# Reading an antibody interface with a phage head closure protein

The target is a phage head closure protein from Prevotellamassilia timonensis, possibly a single domain of it: MRAGPMTIKLKLMQPVTTTNRYGEAHTSYKHVRTIWAEQVKMSGSRQEQVAEHFASYAALFRIRSAHPVREHWQVEQLGGYLYNVEAVEPNTRRGLLTLICSRANP

The starting binder is an antibody Fv with a heavy chain (HC) and a light chain (LC): VH: EVQLVESGGGLVRPGRSLRLSCTVSGFTFSNYEMSWVRQAPGKGLEWISFILVKALLGTKEYAASVKGRFTISRDDSKNIAYLQMNSLKTEDTAVYYCTRSNGDYESAEYSSGMAVWGQGTTVTVSS VL: DIQMTQSPSSLSASVGDRVTITCRTSQDIYDLLAWYQQKPGKAPKLLIFDASKLQTGVPSRFSGSGSGTVFTLTISSLQPEDFAAYYCQQGAFTPSTFGQGTRLEIK

Backbone model:
Amino acid sequence: MRAGPMTIKLKLMQPVTTTNRYGEAHTSYKHVRTIWAEQVKMSGSRQEQVAEHFASYAALFRIRSAHPVREHWQVEQLGGYLYNVEAVEPNTRRGLLTLICSRANP
Amino acid sequence: EVQLVESGGGLVRPGRSLRLSCTVSGFTFSNYEMSWVRQAPGKGLEWISFILVKALLGTKEYAASVKGRFTISRDDSKNIAYLQMNSLKTEDTAVYYCTRSNGDYESAEYSSGMAVWGQGTTVTVSS
Amino acid sequence: DIQMTQSPSSLSASVGDRVTITCRTSQDIYDLLAWYQQKPGKAPKLLIFDASKLQTGVPSRFSGSGSGTVFTLTISSLQPEDFAAYYCQQGAFTPSTFGQGTRLEIK
Repeated sequence: MRAGPMTIKLKLMQPVTTTNRYGEAHTSYKHVRTIWAEQVKMSGSRQEQVAEHFASYAALFRIRSAHPVREHWQVEQLGGYLYNVEAVEPNTRRGLLTLICSRANP
Repeated sequence: EVQLVESGGGLVRPGRSLRLSCTVSGFTFSNYEMSWVRQAPGKGLEWISFILVKALLGTKEYAASVKGRFTISRDDSKNIAYLQMNSLKTEDTAVYYCTRSNGDYESAEYSSGMAVWGQGTTVTVSS
Repeated sequence: DIQMTQSPSSLSASVGDRVTITCRTSQDIYDLLAWYQQKPGKAPKLLIFDASKLQTGVPSRFSGSGSGTVFTLTISSLQPEDFAAYYCQQGAFTPSTFGQGTRLEIK
């Protein structure tokens, strides 16, 4: 079975940590590429009843596995929100990754 | 060499139909989003329509000015994109360009812009 | 639909001048803006994509900048072949839209 259609666009944002002359670490994000993606629907009504947990995990995105995205990256859905990538789960049979994301700066 | 060649333009009366063709070569046609853009005499560019690749369900979209009258399609086996233009109006008089998206689907990278354009075919709608 | 407004609509300049053309959008299009040059009787030519990336084969005197809702195309030292029409285009959202164009004429 094929993945669902990849009709949304995500900007992949790589964290870049710099240290100022006072030793303070600051994280900014570098746009690496924009990609096609699928926004995966969570199944069942239970996902809406786990209120605090679903607030922590706001979106699932499916992408091709060739993209370099990792935990602690951000992704921005065009026309949507900015997200933190909390986890990356491979789909071994299909060459896909699932990005498990929370809202950034809600 | 990457090439797009439009054909099918001509002089027609209002209310008639034309079918434009865009024959492509030099790249894997099935991997690219294709668009039509027109330019009326002395005017700017107007995006008309696009058609996505099969992996994106061949989704089609249209500018409001042509929606319901024009139909975009593609035949990946023949390397041809089409624009069926029905119920033509005098305001449809323009040079029609076919274009190819900048990025391809296989890379899964999206970029703005249309890197490849045909030479255009002229459609004149007049009484 | 996203409105794209170019300024100026027309402009006269001399060879060697530095020219800046601005494109303003009615909403945030991130960096997904393209710039085109078009000479009379010819198809448009892509100059800049993704706001600031120079298309292969385009001279380095062309540059683009901006993000969000305001973008600029700069030609650092005009050449005789640069007198043409210029268009911006947003590629972030459907329908894709073009600016109304800027005509650059020799003074």

Numbering is sequential along each chain, and residues without an HC or LC label belong to the target. The site includes strands bearing Thr7, Lys9, Lys11, Arg33 to Trp36, Arg64, Glu76 and Gln77, and loops bearing Gly4 to Met6, Ala66, His67, Leu78 and Gly79.

All structures and effects here come from a structural model, so they are plausible predictions that no experiment has checked. Each variant is compared with the parent sequence, meaning the best design so far.

## 1. LC G91T

LC G91T leaves predicted affinity essentially unchanged. In CDR-L3, LC Gly91 hydrogen-bonds to Lys9 through its backbone, and threonine does the same. The added side chain finds no partner, and the parent sequence stays.

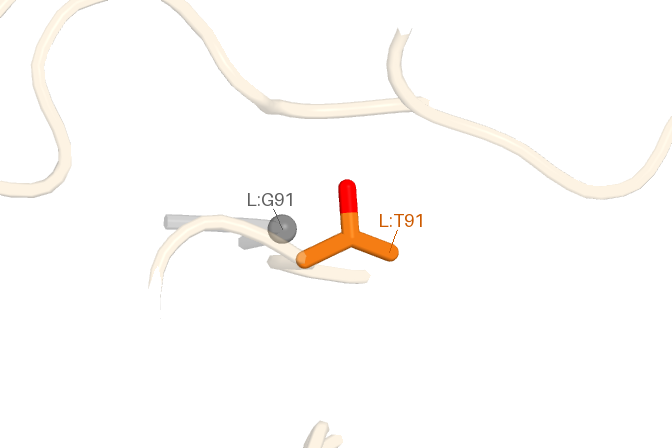
LC G91T, with no target residue near enough to draw; close-ups show the old side chain in gray, the new one in orange and target residues in blue. Dashes in these pictures mark polar contacts in a single prediction; the text follows the consensus of the predictions, so the two can differ.

## 2. HC E33A

With HC E33A, predicted affinity is higher. HC Glu33, in CDR-H1, only grazes Trp36, and alanine has no lasting contact with the target. The gain may come from removing a carboxylate that is costly to shield from water beside an aromatic ring. This edit is carried forward.

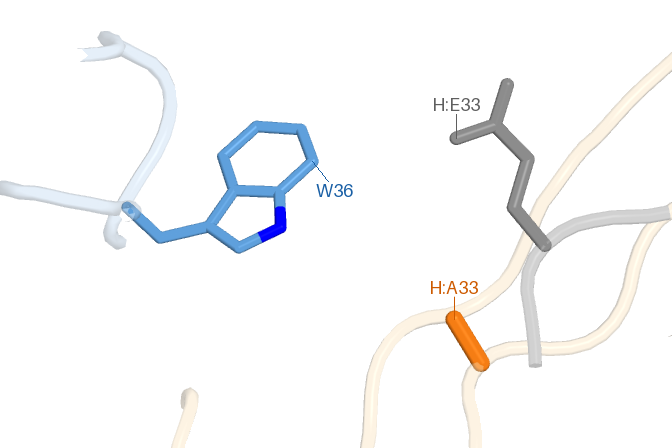
HC E33A with target Trp36.

## 3. HC Y110R

HC Y110R makes predicted affinity much lower, and the model can no longer place the binder reliably. In CDR-H3, HC Tyr110 lies against Lys9, Thr34 and Trp36, and its backbone hydrogen-bonds to that of Thr34. Arginine probably fills this space poorly while bringing positive charge near Lys9 and Arg33. Tyrosine stays.

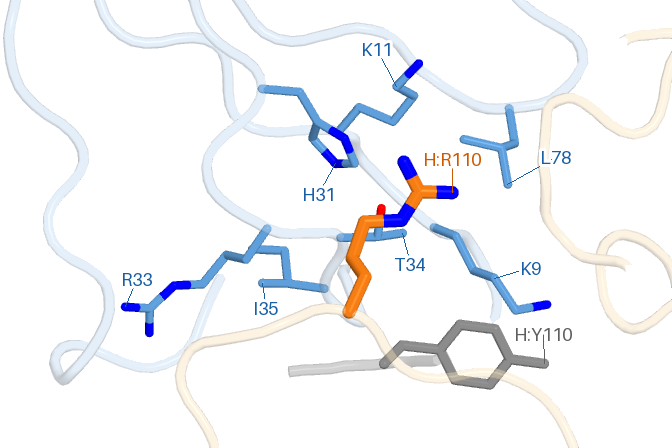
HC Y110R laid onto the parent's pose, with target residues including Lys9, Arg33 and Thr34.

## 4. LC Y30E

For LC Y30E, predicted affinity is far lower, with no dependable binding pose. LC Tyr30, in CDR-L1, rests against Glu76 and Leu78 and hydrogen-bonds to the Gly79 backbone. Glutamate lacks both the ring and the hydroxyl, and might also repel Glu76. The edit is dropped.

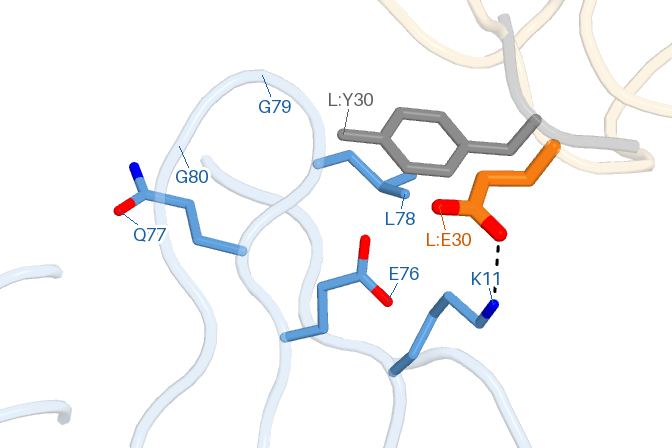
LC Y30E with target residues including Lys11, Glu76, Leu78 and Gly79.

## 5. HC S107W and LC F93M

The pair HC S107W/LC F93M gives lower predicted affinity. HC Ser107, in CDR-H3, has no persistent contact, whereas tryptophan reaches Ala66 and makes a backbone hydrogen bond to His67. In CDR-L3, LC Met93 covers Leu78 and Gly79 as phenylalanine does.

The contacts do not explain the loss. A flexible methionine may fit less well than a rigid ring, or tryptophan may strain its loop. Neither edit is kept.

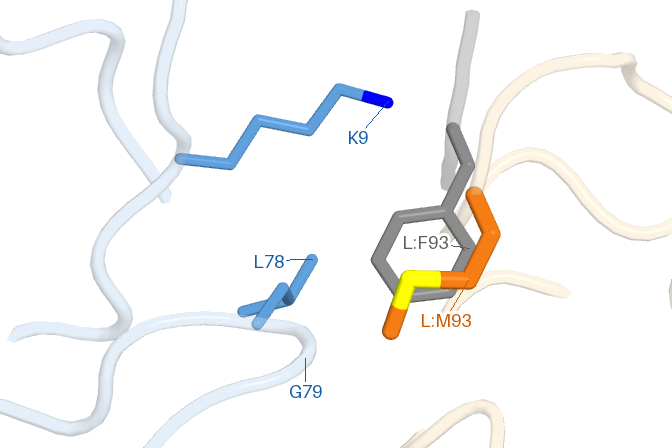
LC F93M with target Lys9, Leu78 and Gly79.

## 6. LC Y30F and LC S52K

Under LC Y30F/S52K, predicted affinity falls sharply and the pose becomes uncertain. LC Phe30 keeps the ring but lacks the hydroxyl that bonds to Gly79. LC Ser52, in CDR-L2, has no regular target contact for lysine to disrupt. The missing hydroxyl is the likelier cause, though this pair cannot establish that, and both edits are discarded.

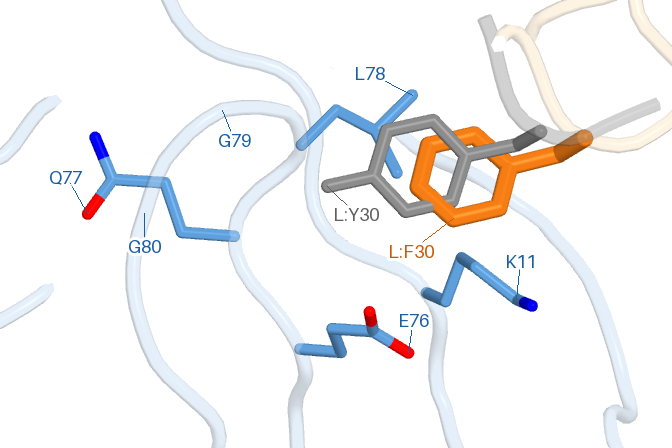
LC Y30F with target residues including Glu76, Leu78 and Gly79.

## 7. HC L56F and LC Y30F

HC L56F/LC Y30F yields much lower predicted affinity, and the model cannot settle on a complex. HC Leu56, in CDR-H2, nestles against Met6 and Trp36, where a broader ring could crowd its neighbours. However, the LC Tyr30 hydroxyl is missing again, so the effect of HC L56F remains unknown. The parent sequence stands.

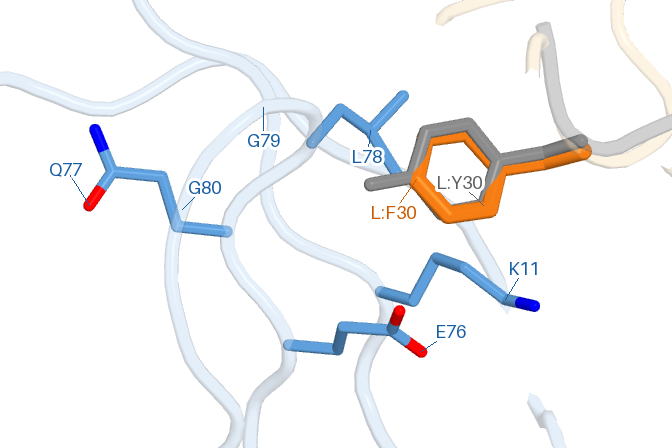
LC Y30F beside target Lys11 and the stretch from Glu76 to Gly80.

## 8. HC T59E and LC A92L

With HC T59E/LC A92L, predicted affinity is far lower and no trustworthy pose emerges. HC Thr59, in CDR-H2, brushes Pro5, Met6 and Thr7, while LC Ala92, in CDR-L3, hydrogen-bonds to Lys9 through its backbone. Glutamate may put an unpaired charge against an uncharged patch, or leucine may push CDR-L3 away from Lys9. Either could be responsible, and neither is retained.

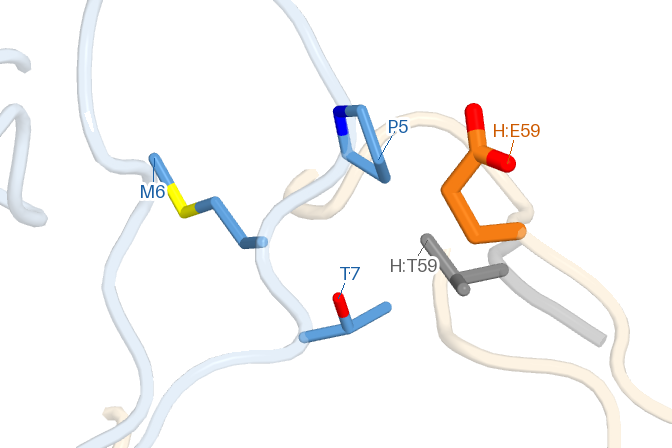
HC T59E with target Pro5, Met6 and Thr7.

## 9. LC L32I

LC L32I lowers predicted affinity. LC Leu32, in CDR-L1, sits against Leu78, but isoleucine only skims Leu78 and Thr34. HC Tyr110 gains contact with Ile35, evidently without making up the difference. Isoleucine is similarly hydrophobic but branches closer to the backbone, which suggests that shape matters here. Leucine stays.

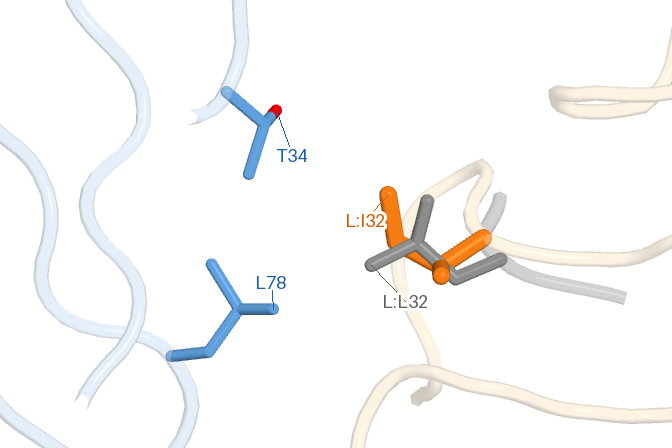
LC L32I with target Thr34 and Leu78.

## 10. LC Y30F

On its own, LC Y30F gives much lower predicted affinity, and the binder's placement is again unreliable. Only the hydroxyl is removed, so its hydrogen bond to the Gly79 backbone appears central. This edit is enough to account for variants 6 and 7, leaving their other edits unjudged. Glutamate lacks that hydroxyl too, consistent with variant 4. Tyrosine is retained.

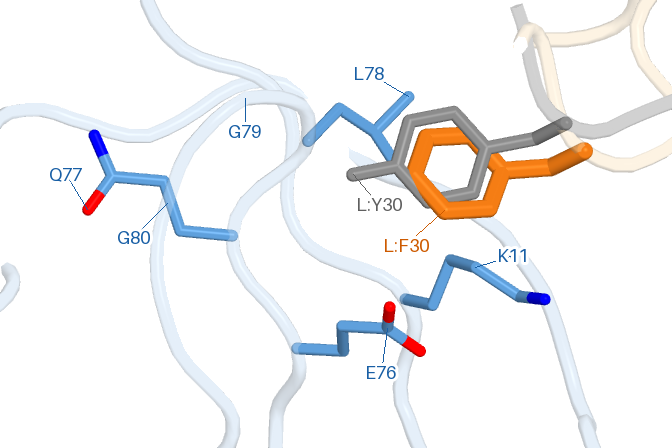
The single edit LC Y30F with target residues including Glu76, Leu78 and Gly79.

## 11. HC L57G

Predicted affinity is higher with HC L57G. In CDR-H2, HC Leu57 leans on Gly4, whereas glycine makes only glancing contact with Pro5. Next door, HC Leu56 gains a backbone-to-backbone hydrogen bond with Met6. Losing bulk, or gaining glycine's flexibility, probably lets the two main chains align. The edit joins HC E33A in the parent sequence.

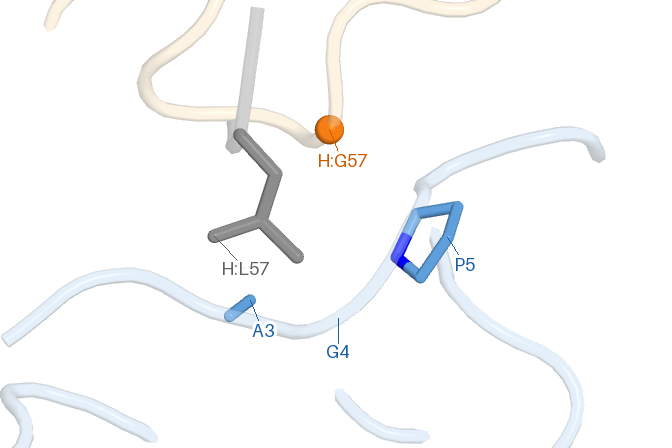
HC L57G with target Ala3, Gly4 and Pro5.

## 12. LC S52D

LC S52D makes no appreciable difference to predicted affinity. Neither serine nor aspartate at this CDR-L2 position holds a contact with the target, so the new charge probably just faces solvent. The parent sequence is unchanged.

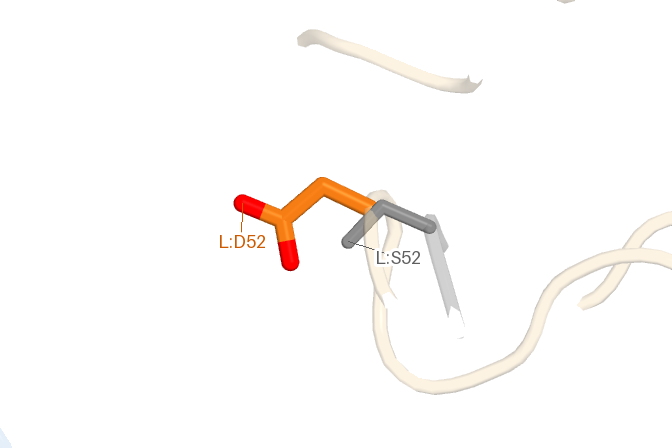
LC S52D, with no target residue close enough to be shown.

## 13. HC A108F

HC A108F results in lower predicted affinity. In CDR-H3, HC Ala108 hydrogen-bonds to Trp36, backbone to backbone. Phenylalanine preserves that bond and adds contact with Met6 and Arg64. Extra contact need not help: the ring may crowd a region that HC Leu56 also uses. The edit is set aside.

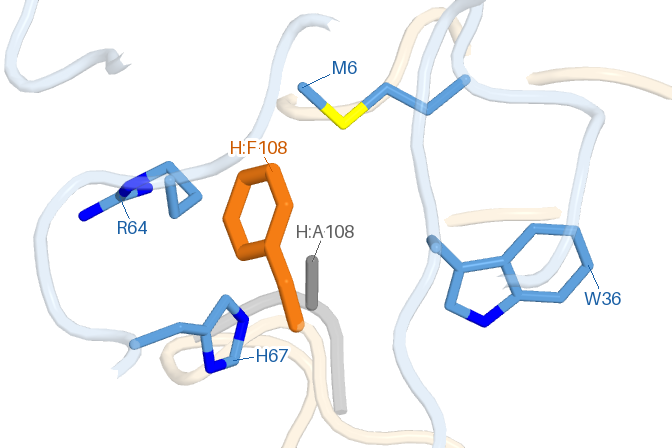
HC A108F with target Met6, Trp36, Arg64 and His67.

## 14. HC G58Y and HC A108G

Together, HC G58Y/A108G give higher predicted affinity. HC position 58, in CDR-H2, stays clear of the target as either glycine or tyrosine, and HC Gly108 keeps the backbone bond to Trp36. Elsewhere, HC Ala55 settles against Arg64 and HC Thr59 against Met6.

Removing the methyl group might make room for CDR-H2, which would fit variant 13, or tyrosine might steady that loop. Their contributions cannot be separated, and both enter the parent sequence.

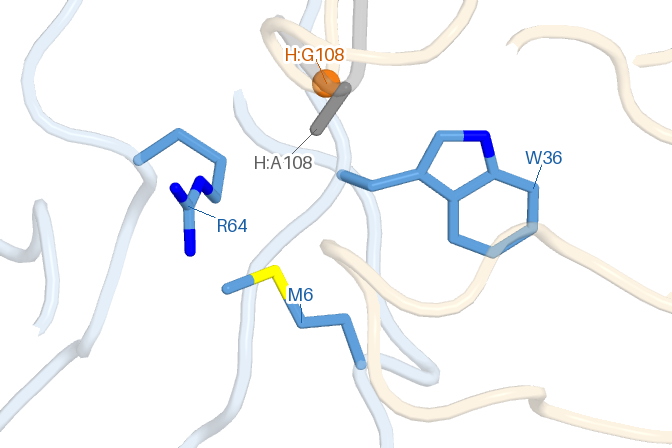
HC A108G with target Met6, Trp36 and Arg64.

## 15. HC L56Y

For HC L56Y, predicted affinity is lower. Tyrosine contacts Met6, Trp36 and Arg64 as leucine now does, but loses the backbone bond to Met6. Also gone are the HC Ala55 backbone bond to Arg64, the HC Thr59 contact with Met6 and the HC Glu109 salt bridge to Arg33.

HC Tyr105 gains a hydrogen bond to Trp36 and LC Leu32 regains contact with Leu78, apparently too little to compensate. The larger ring probably displaces CDR-H2, and leucine stays.

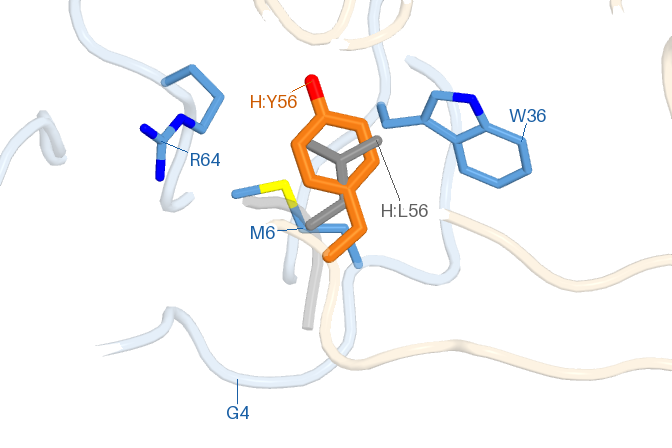
HC L56Y with target Gly4, Met6, Trp36 and Arg64.

## 16. HC Y105L and HC G108P

HC Y105L/G108P leaves predicted affinity far lower. In CDR-H3, HC Tyr105 lies against Trp36 and HC Gly108 bonds to its backbone, but neither replacement maintains target contact. Backbone hydrogen bonds also vanish from HC Ala55 to Arg64, HC Ser107 to His67 and LC Gly91 to Lys9.

Proline has no amide hydrogen and restricts loop shape, so it could disrupt the pairing with Trp36, though losing the tyrosine ring may matter as well. Neither edit is kept.

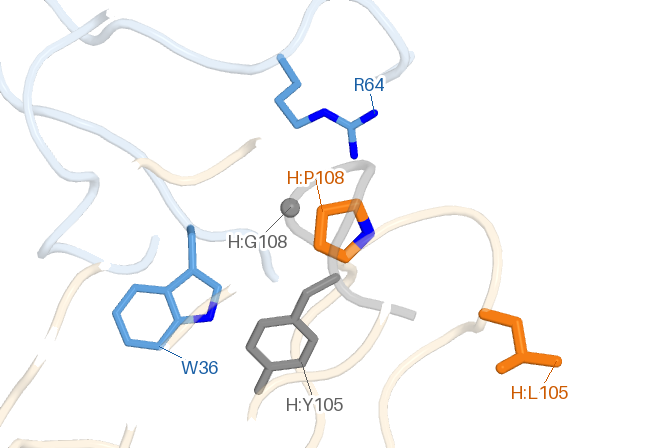
HC Y105L/G108P with target Trp36 and Arg64.

## The final design

The best design is variant 14, carrying HC E33A/L57G/G58Y/A108G and the original LC: VH: EVQLVESGGGLVRPGRSLRLSCTVSGFTFSNYAMSWVRQAPGKGLEWISFILVKALGYTKEYAASVKGRFTISRDDSKNIAYLQMNSLKTEDTAVYYCTRSNGDYESGEYSSGMAVWGQGTTVTVSS VL: DIQMTQSPSSLSASVGDRVTITCRTSQDIYDLLAWYQQKPGKAPKLLIFDASKLQTGVPSRFSGSGSGTVFTLTISSLQPEDFAAYYCQQGAFTPSTFGQGTRLEIK

Its predicted affinity is much higher than that of the starting binder, although the modelled interface is only moderately certain.

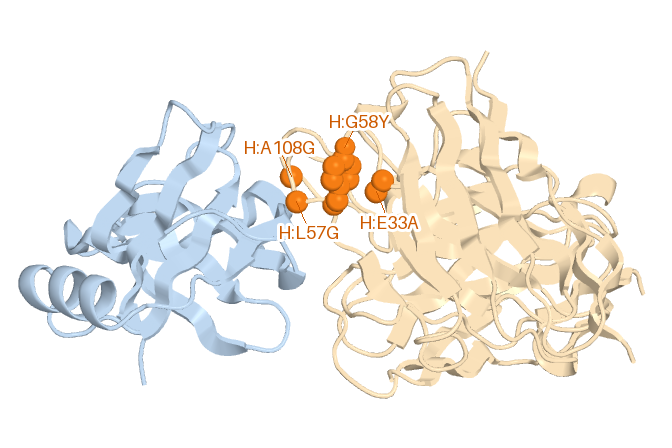
The final complex, with the target in pale blue, the binder in pale orange and side chains that differ from the start as orange spheres.

## What this target wants from a binder

The predictions favor a hydrophobic and aromatic surround for Trp36, supplied by HC Phe50, Leu52, Leu56, Tyr105 and Tyr110. They also favor main-chain pairing, with HC Leu56 bonding to Met6, HC Gly108 to Trp36 and HC Tyr110 to Thr34. The backbones of LC Gly91 and Ala92 hold Lys9, and HC Glu109 offers a negative charge to Arg33.

At the Leu78 and Gly79 loop, the clearest preference is tyrosine at LC 30, hydroxyl included. Leucine suits LC 32 better than isoleucine, and LC Phe93 adds nonpolar cover.

Small residues are favored at HC 33 and 57, and probably at HC 108, where glycine was tested only with another edit. LC 91 tolerates threonine and LC 52 aspartate, without predicted gain. The models argue against arginine at HC 110, glutamate or phenylalanine at LC 30, tyrosine at HC 56, and phenylalanine or probably proline at HC 108. Overall, they favor leaving room for the backbones to meet over adding bulk.